# Designing an antibody against a Maritimibacter VOC family protein

A methionine flanked by two prolines sits in a loop of our target, a VOC family protein from Maritimibacter sp. The binder is an antibody Fv. Every structure and outcome here is a computational prediction, and none comes from an assay.

Target sequence: MTTQPLVVWTELPVRDVASAAAFYDAVLGTKTTVDTSGPMPMANIGDMIDGVGCSLFEGTPGAATLAHFAVPALEAATERLTAAGGTVEGDAIEIPVGRFVYAADPDGNRIGLFEAKQAA

Starting antibody: VH: EVQLVESGGGLVQPGGSLRLSCAASGFTFSDSDMHWVRQAPGKGLEWVAYILTFSGKTDYADSVKGRFTISADTSKNTAYLQMNSLRAEDTAVYYCSRLFYFGLSPGVFAYWGQGTLVTVSS VL: DIQMTQSPSSLSASVGDRVTITCRASQAIINYLAWYQQKPGKAPKLLIYAADRLASGVPSRFSGSGSGTDFTLTISSLQPEDFATYYCQSYFSGYTFGQGTKVEIK

Backbone model:
């Protein structure tokens, strides 16, 4: 038996990843590792790797949090989004965990539509 | 930490074939991307192909479509570029590369090998 | 798909000069623009991502700006190790590089 949440991940821009990780750990009672092995720091709050999590990355302070919504079929969801008054921002983006598009709802809130990877 | 090592470059005649290898370490290869990017002598960078190692999904630049095949062997942590029907314009240093992602985001070419030279000449 | 056009193709400058390189995308890419530095015989190195964010270990004399279609890389005070070729690259949709800008010693 599997359940699929609607929101599957979030992105949160912060000025400083280490400071933000400490803040959320204090508020949420979590323990977050800041990954500095790549070209820039990042962290997942509470070191979440499954379930609905949040990535901290350096970005414009005060920019909106972006939610990624799961969909079973990306092209069909994109067609429904456009028909409902939303706007698709560019083409589908292929990444190891799946594929997604950025979009905006009719009020201009930026969102993601995400189709998870399928085993070959 | 992440290491990518290309091999298999060399001199080949037009119409010939060559297979490049990219040995990878320092990350979970079976759930990753691998790209090939080439650079002709004195010229700029040109993306060639990618593979998503879990799903097997691939894509190619129009300039190589139908001639080149990217593949991966997850048991050996190695990606391959099979190059057939080679032309003089395929002469280049071939780099393998892996993207860095900021969560569910587009990735940047953060990890590069040192490249392997392919020369297509009579 | 997306074409990236850099200006100039090459430039000559002295140590200490302020250097500006521009990059234009054929369609809007928001801020999904990267800059790379490449020295002879070496692989490219990521300098800037998201148009204006420095990668780890990149000196603060490098800066990026722009959004949409027009982007700029600036080196505020050129150092001897900065003589190299610089590439912009769209990573919004596809993987398109600019043709490069060679920065040479005057």
């Amino acid at each position: 038996m599997t359940t699929q949440p609607l929101v599957v991940w979030t992105e949160l821009p912060v000025r400083d990843v280490a400071s933000a990780a400490a803040f959320y750990d204090a508020v949420l009672g979590t323990k977050t590792t800041v990954d500095t092995s790549g070209p820039m720091p990042m962290a997942n709050i509470g070191d979440m790797i499954d379930g609905v999590g949040c990535s901290l990355f350096e970005g414009t302070p005060g920019a909106a949090t972006l939610a990624h919504f799961a969909v079973p079929a990306l092209e069909a969801a994109t067609e429904r989004l456009t028909a409902a008054g939303g706007t698709v921002e560019g083409d589908a983006i292929e990444i190891p965990v799946g594929r997604f598009v950025y979009a905006a709802d009719p009020d201009g809130n930026r969102i993601g539509l995400f189709e998870a990877k399928q085993a070959a | 930490e992440v290491q990518l090592v290309e091999s298999g470059g060399g001199l080949v005649q037009p119409g010939g074939s060559l297979r490049l290898s990219c040995a990878a370490s320092g990350f979970t290869f079976s759930d990753s991307d691998m790209h090939w990017v080439r650079q002709a002598p004195g010229k700029g960078l040109e993306w060639v192909a990618y593979i998503l190692t879990f799903s097997g999904k691939t894509d190619y630049a129009d300039s190589v479509k139908g001639r080149f095949t990217i593949s991966a062997d997850t048991s050996k942590n190695t990606a391959y570029l099979q190059m057939n029907s080679l032309r003089a314009e395929d002469t280049a240093v071939y780099y393998c590369s892996r993207l860095f992602y900021f969560g569910l985001s587009p990735g940047v070419f953060a990890y590069w090998g040192q490249g392997t030279l392919v020369t297509v000449s009579s | 798909d997306i074409q990236m056009t850099q200006s100039p193709s090459s430039l000559s400058a002295s140590v200490g000069d302020r250097v500006t390189i521009t990059c234009r995308a054929s369609q809007a890419i928001i801020n999904y623009l990267a800059w790379y530095q490449q020295k002879p015989g070496k692989a490219p190195k990521l300098l800037i991502y998201a148009a204006d964010r420095l990668a780890s270990g990149v000196p603060s004399r490098f800066s990026g700006s722009g959004s949409g279609t027009d982007f700029t890389l600036t080196i505020s005070s050129l150092q001897p190790e900065d003589f190299a070729t610089y590439y912009c690259q769209s990573y919004f949709s596809g993987y398109t590089f600019g043709q490069g800008t060679k920065v040479e010693i005057k």

Numbering runs sequentially along each chain, not by an antibody scheme. Each variant is built on the current lead, the best design so far, and compared with it.

Variant 1. The replacements are heavy-chain D to S at position 33 and Y to Q at 101, with light-chain I to L at 30 and Y to D at 49. The starting antibody has no reliable placement, so its contacts are unknown. Does predicted binding go up, go down or stay flat? Result: Down. The variant cannot be placed reliably either, leaving no contacts to explain why.

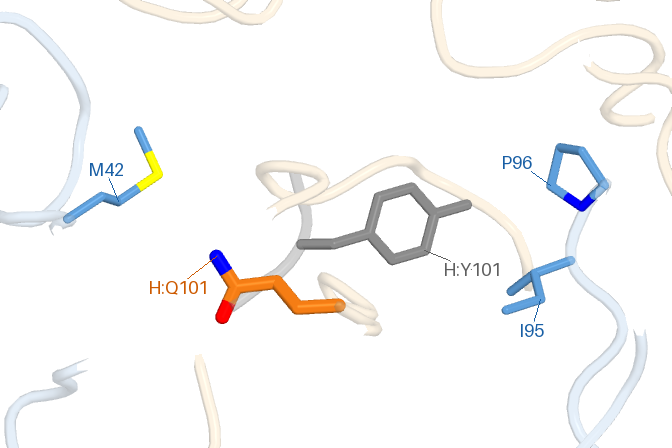
Heavy-chain Y to Q at position 101 with target M42, I95 and P96; close-ups show old side chains in gray, new ones in orange and target residues in blue. Here and below, any dashes link polar atoms that lie close in one sampled model; the description keeps to bonds found in a majority of the models.

Variant 2. What would you anticipate from heavy-chain Y to H at position 50, L to F at 52 and P to G at 106, plus light-chain F to L at 92, all without known partners? Result: A predicted decline. No dependable pose emerges, and the starting antibody stays the lead.

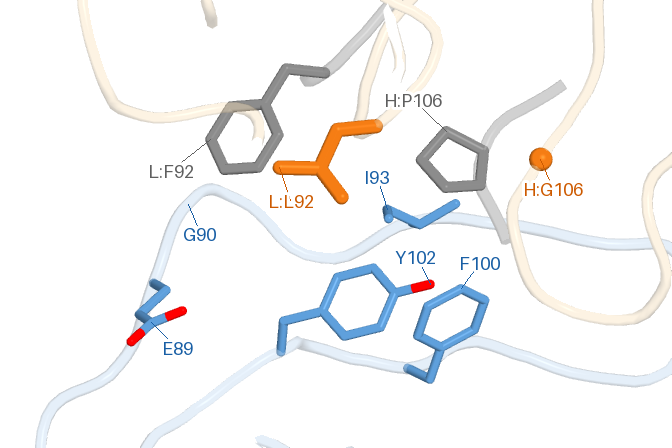
Light-chain F to L at position 92 and heavy-chain P to G at 106, with target E89, G90, I93, F100 and Y102.

Variant 3. Again without known contacts, take heavy-chain S to W at position 32, F to M at 100 and Y to W at 101, with light-chain Y to V at 32. Is this predicted to be a stronger binder? Result: No, weaker. Two added tryptophans offer plenty of hydrophobic surface, yet the placement remains uncertain.

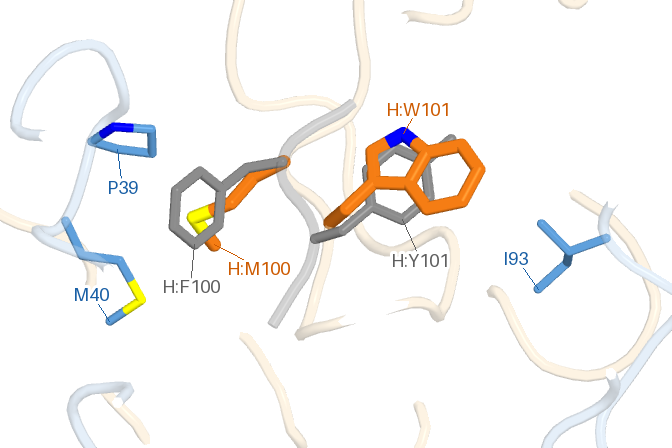
An overlay of heavy-chain F to M at position 100 and Y to W at 101, with target P39, M40 and I93.

Variant 4. Consider heavy-chain F to L at position 54, S to I at 55 and L to F at 104, with light-chain F to G at 92, none with established partners. Does this raise, lower or preserve predicted binding? Result: Lowers it. With the pose still unsettled, the cause is unclear.

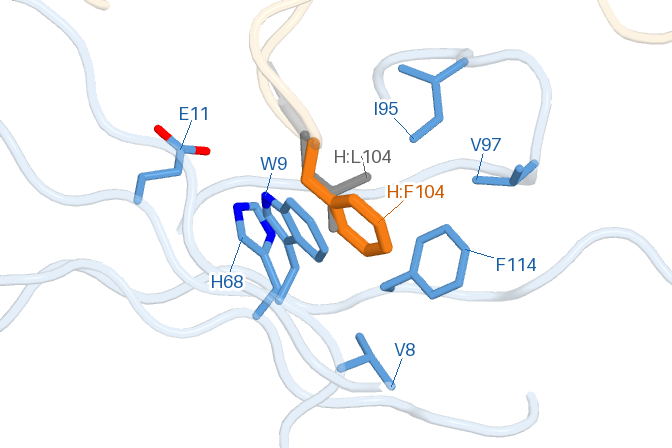
Heavy-chain L to F at position 104, with target W9, E11, H68, I95 and F114.

Variant 5. Still on the unplaced starting antibody, heavy-chain CDR-H3 takes F to Y at position 102, G to P at 103 and G to R at 107, while light-chain CDR-L3 takes F to Y at 92. Is predicted binding up, down or flat? Result: Up, sharply, and all four carry forward. In the pose that emerges, heavy-chain Y102 rests against target M42 and N44, and heavy-chain R107 against target I93. Light-chain Y92 lies on target E89 and G90 and hydrogen-bonds to the target backbone at V88, G90 and D91. Heavy-chain P103 makes no consistent contact, though losing two glycines may stiffen the loop. No single replacement can claim the gain.

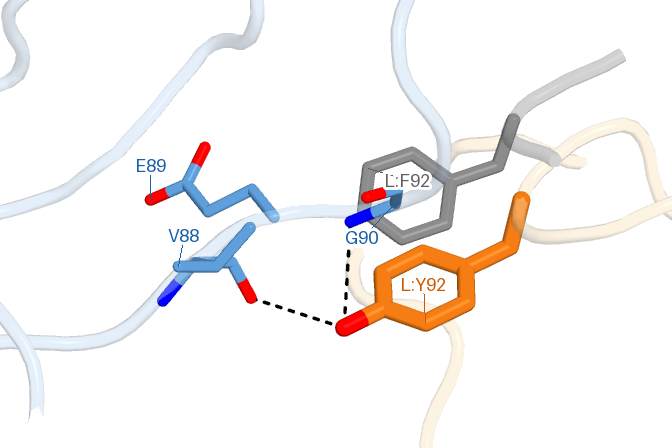
Light-chain F to Y at position 92, with target V88, E89 and G90.

Variant 6. Heavy-chain Y101 touches target I95, and light-chain framework Y49 touches target M40. What would you expect from Y to T at position 101 and Y to W at 49, respectively? Result: Essentially no predicted change, so the lead stands. The tryptophan keeps the M40 contact while the threonine finds no regular partner, suggesting that the I95 contact is dispensable.

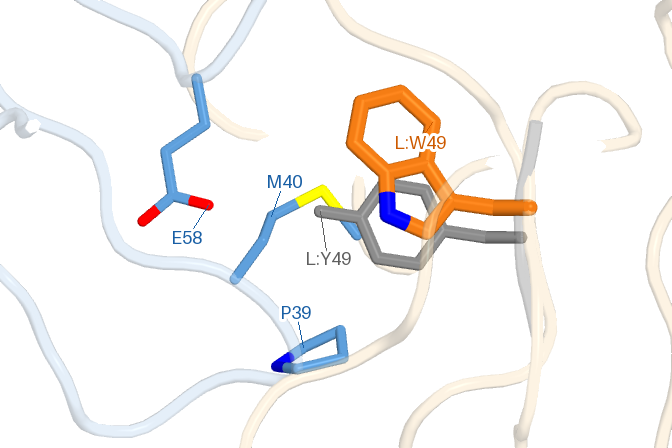
Light-chain Y to W at position 49, with target P39, M40 and E58.

Variant 7. Heavy-chain Y101 still meets target I95, and heavy-chain V108 grazes target M40. Do Y to G at position 101 and V to I at 108 strengthen predicted binding? Result: No, it is far weaker. The pose becomes unreliable. Since threonine was tolerated at 101, glycine's flexibility or isoleucine's extra bulk seems a likelier cause than the lost I95 contact.

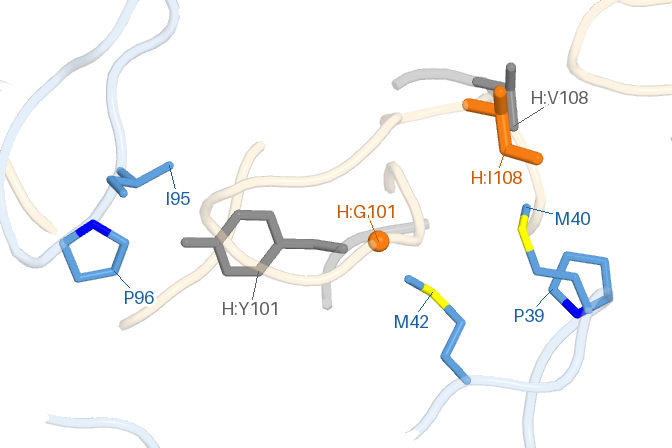
Heavy-chain Y to G at position 101 and V to I at 108, with target M40, M42, I95 and P96.

Variant 8. Consider heavy-chain Y to F at position 101, beside target I95, and light-chain Y to L at 92, which lies along target V88 to D91. Is predicted binding raised, lowered or preserved? Result: Preserved, and the lead is unchanged. The phenylalanine reaches target I95 and P96, while the leucine keeps only target G90. Either the effects offset each other, or the lost hydrogen bonds matter little.

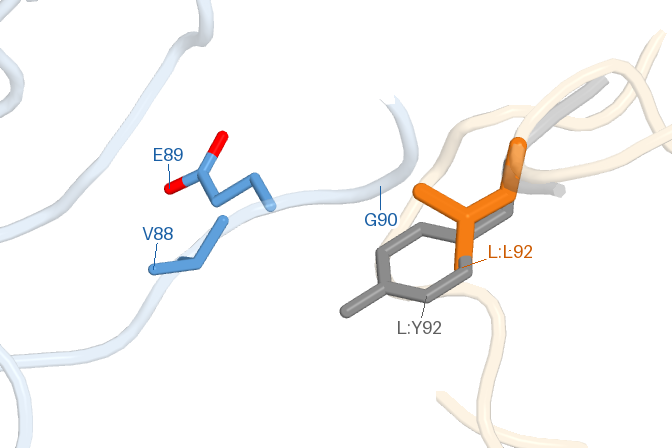
Light-chain Y to L at position 92, with target V88, E89 and G90.

Variant 9. Heavy-chain R107 leans on target I93, and light-chain Y49 on target M40. With R to Q at position 107 and Y to L at 49, is predicted binding up, down or flat? Result: Up, by a wide margin, making this the current lead. Both positions keep their partners, but the pose shifts. Heavy-chain Y101 leaves target I95 to touch target F100 and hydrogen-bond with target E11 and Y102, while heavy-chain L104 leaves target W9 and E11. The smaller leucine may allow this reseating, though neither replacement is tested alone.

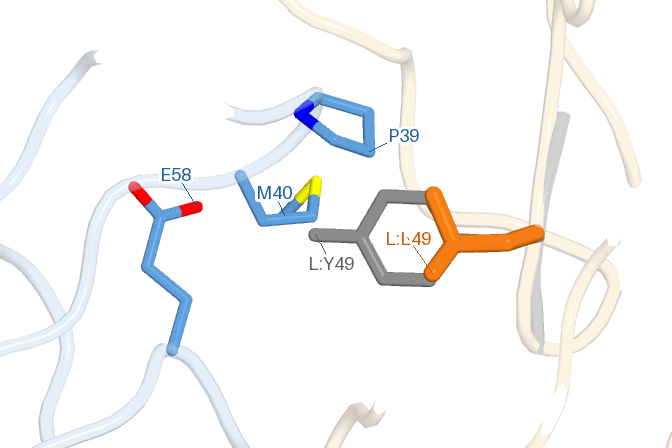
Light-chain Y to L at position 49, with target P39, M40 and E58.

Variant 10. Heavy-chain D31 and A110 touch target P96 and P39, respectively; light-chain I30 touches target E89, and light-chain Y92 touches E89 and G90. What would you anticipate from heavy-chain D to A at position 31 and A to G at 110, with light-chain I to V at 30 and Y to N at 92? Result: Essentially no predicted change, and none is kept. Both proline contacts fade, the valine retains E89, and the asparagine makes a backbone hydrogen bond with target D91. Heavy-chain Y102 gains target P41, perhaps compensating.

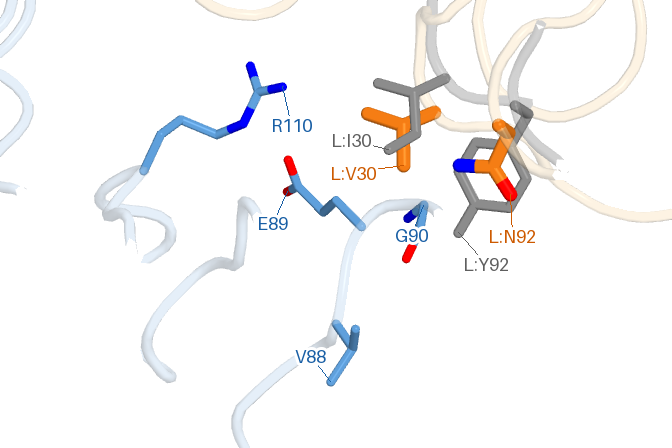
Light-chain Y to N at position 92 and I to V at 30, with target V88, E89, G90 and R110.

Variant 11. Heavy-chain F100 covers target P39, M40 and M42, and heavy-chain L104 meets target L66, Y102 and R110. Light-chain L49 touches target M40, and light-chain Y92 target E89 and G90. Do heavy-chain F to G at position 100 and L to K at 104, with light-chain L to F at 49 and Y to Q at 92, give a stronger predicted binder? Result: No, a much weaker one. No trustworthy pose remains. Stripping a ring from the methionine loop and putting lysine near target R110 are both plausible causes.

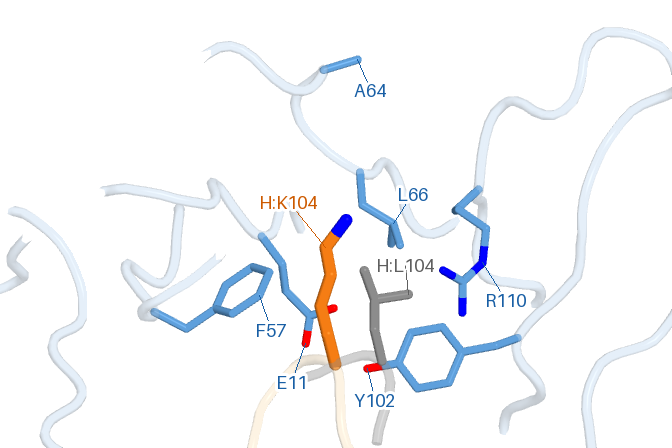
An overlay of heavy-chain L to K at position 104, with target E11, L66, Y102 and R110.

Variant 12. Consider heavy-chain F to Y at position 54, against target E94, I95 and P96, and heavy-chain P to G at 103, against target E11, M42 and F57. Do they raise, lower or preserve predicted binding? Result: They lower it greatly. The tyrosine adds hydrogen bonds to the target backbone at E94 and I95, but the glycine makes only glancing contacts, and heavy-chain Y101 loses its hydrogen bonds. The proline may have been bracing the loop.

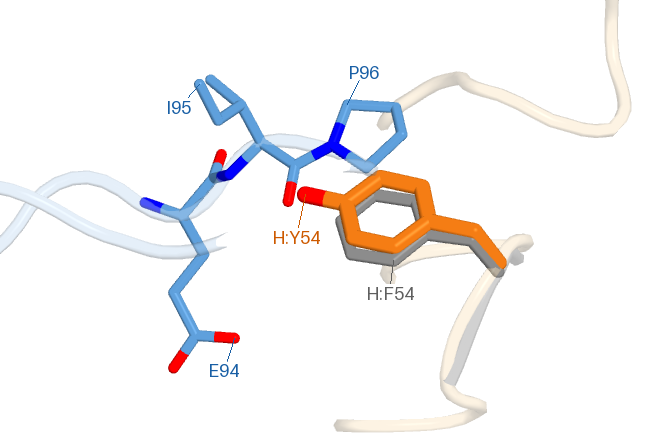
Heavy-chain F to Y at position 54, with target E94, I95 and P96.

Variant 13. Heavy-chain Q107 touches target I93, and light-chain L54 brushes target P39 and M40. With Q to R at position 107 and L to Q at 54, is predicted binding up, down or flat? Result: Up, and both carry forward. The restored arginine now forms a salt bridge with target D91, while the glutamine only skims M40. Heavy-chain Y102 gains target P41, and light-chain Y32 hydrogen-bonds to target E89. The charge pair, absent when arginine sat in the earlier pose, may help, though it is not isolated.

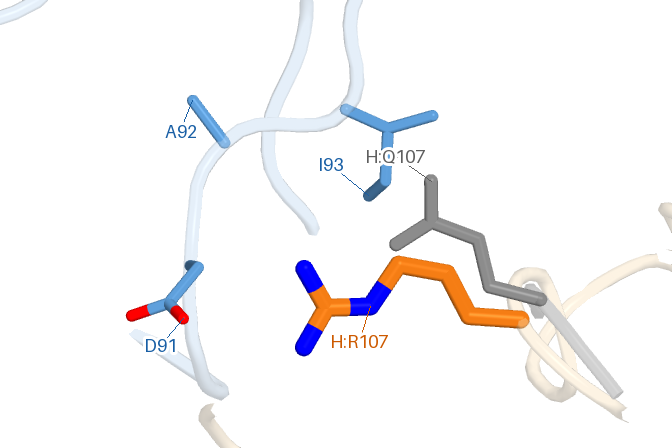
Heavy-chain Q to R at position 107, with target D91, A92 and I93.

Variant 14. In the heavy chain, F100 covers target P39 and M40, and Y102 lies against target M40, P41, M42 and F57. Heavy-chain R107 pairs with target D91, and heavy-chain Y111 grazes target G38 and P39. What would you expect from F to A at position 100, Y to A at 102, R to G at 107 and Y to F at 111? Result: A steep predicted decline. The alanines keep only P39 and M40, respectively, the salt bridge disappears, and the new phenylalanine touches target S37. Losing two rings and a charge pair probably strips away too much interface.

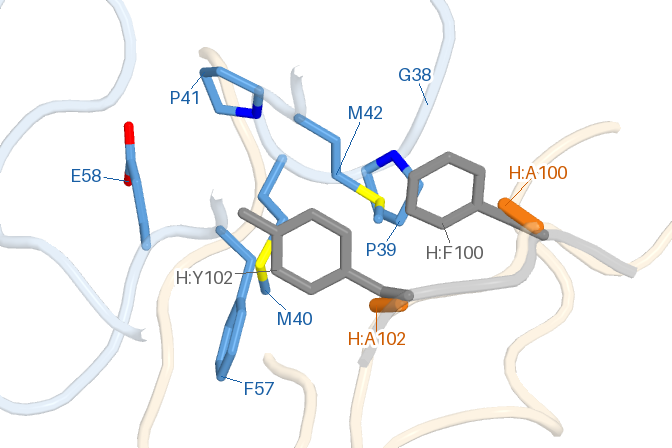
Heavy-chain Y to A at position 102 and F to A at 100, with target P39, M40, P41, M42 and F57.

Variant 15. Heavy-chain D31 touches target P96. Heavy-chain Y102, besides its nonpolar contacts, hydrogen-bonds to the target backbone at P41 and E58. Do D to A at position 31 and Y to R at 102 strengthen predicted binding? Result: No, it is much weaker. The alanine hardly reaches P96. The arginine gains a salt bridge with target D35 but keeps only M42 of the old partners. As variant 10 tolerated the same alanine, the lost tyrosine is the likelier cause.

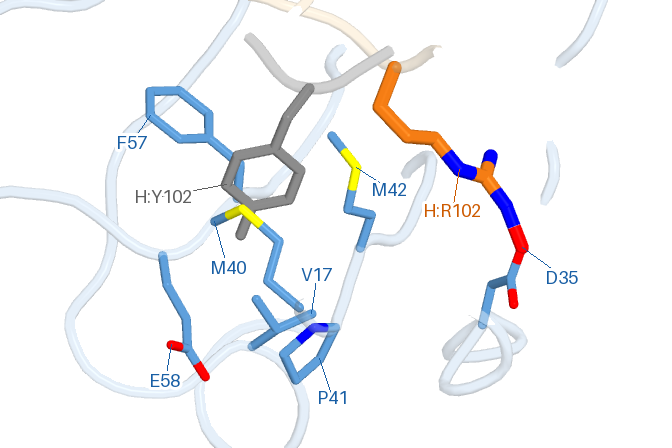
Heavy-chain Y to R at position 102, with target D35, M40, P41, M42, F57 and E58.

Variant 16. Consider light-chain L to W at position 49, against target M40, and light-chain S to R at 93, which hydrogen-bonds to target D91. Is predicted binding raised, lowered or preserved? Result: Lowered, severely. The antibody loses its reliable placement. Tryptophan was tolerated in variant 6, so either the shifted pose leaves it less room or arginine fits poorly where serine sat.

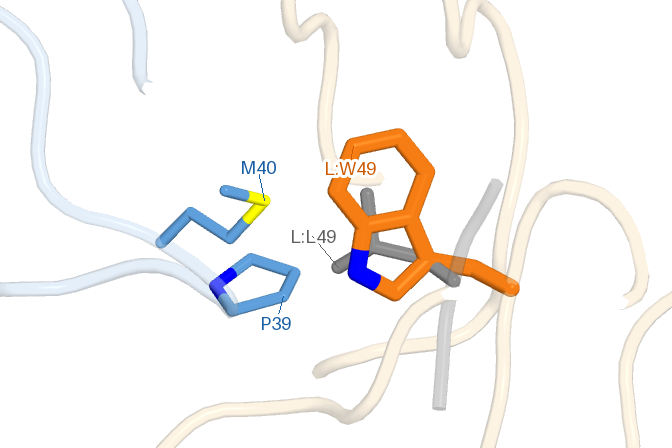
Light-chain L to W at position 49, with target P39 and M40.

Variant 13 is the best design overall, with a confident modelled interface and far better predicted binding than the start. It carries heavy-chain Y102, P103 and R107, and light-chain L49, Q54 and Y92.

Final antibody: VH: EVQLVESGGGLVQPGGSLRLSCAASGFTFSDSDMHWVRQAPGKGLEWVAYILTFSGKTDYADSVKGRFTISADTSKNTAYLQMNSLRAEDTAVYYCSRLFYYPLSPRVFAYWGQGTLVTVSS VL: DIQMTQSPSSLSASVGDRVTITCRASQAIINYLAWYQQKPGKAPKLLILAADRQASGVPSRFSGSGSGTDFTLTISSLQPEDFATYYCQSYYSGYTFGQGTKVEIK

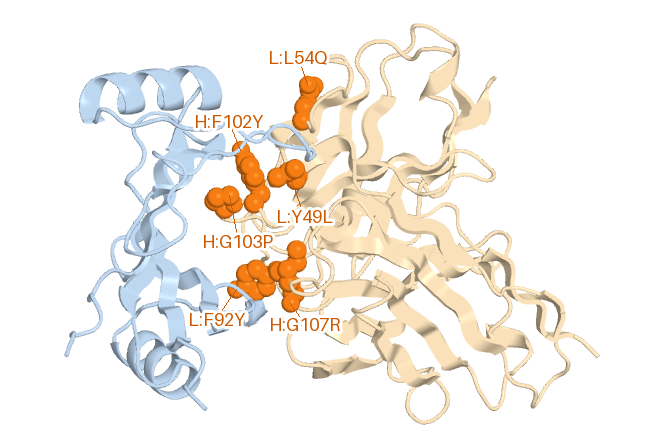
The final complex, with the target in pale blue, the antibody in pale orange and side chains that differ from the start as orange spheres.

So what does this target want? The predictions favor nonpolar cover for target P39 to M42 and F57, supplied by heavy-chain F100, Y102 and P103 and light-chain L49. Tyrosine suits heavy-chain 102 because it combines a ring with hydrogen bonds to the target backbone. Nearby, heavy-chain Y101 hydrogen-bonds to target E11 and Y102, heavy-chain L104 rests on target L66 and Y102, and heavy-chain F54 covers target I95 and P96.

Around acidic target D91 and E89, the predictions favor polar partners: arginine at heavy-chain 107, serine at light-chain 93 and tyrosine at light-chain 32. Light-chain 92 and heavy-chain 31 appear more forgiving.

With the caveat that replacements always came in groups, the predictions argue against glycine at heavy-chain 100, 101 or 103, lysine at heavy-chain 104, and added bulk at light-chain 49 and 93 in the final pose. They also disfavor giving up a well-seated ring to gain a salt bridge.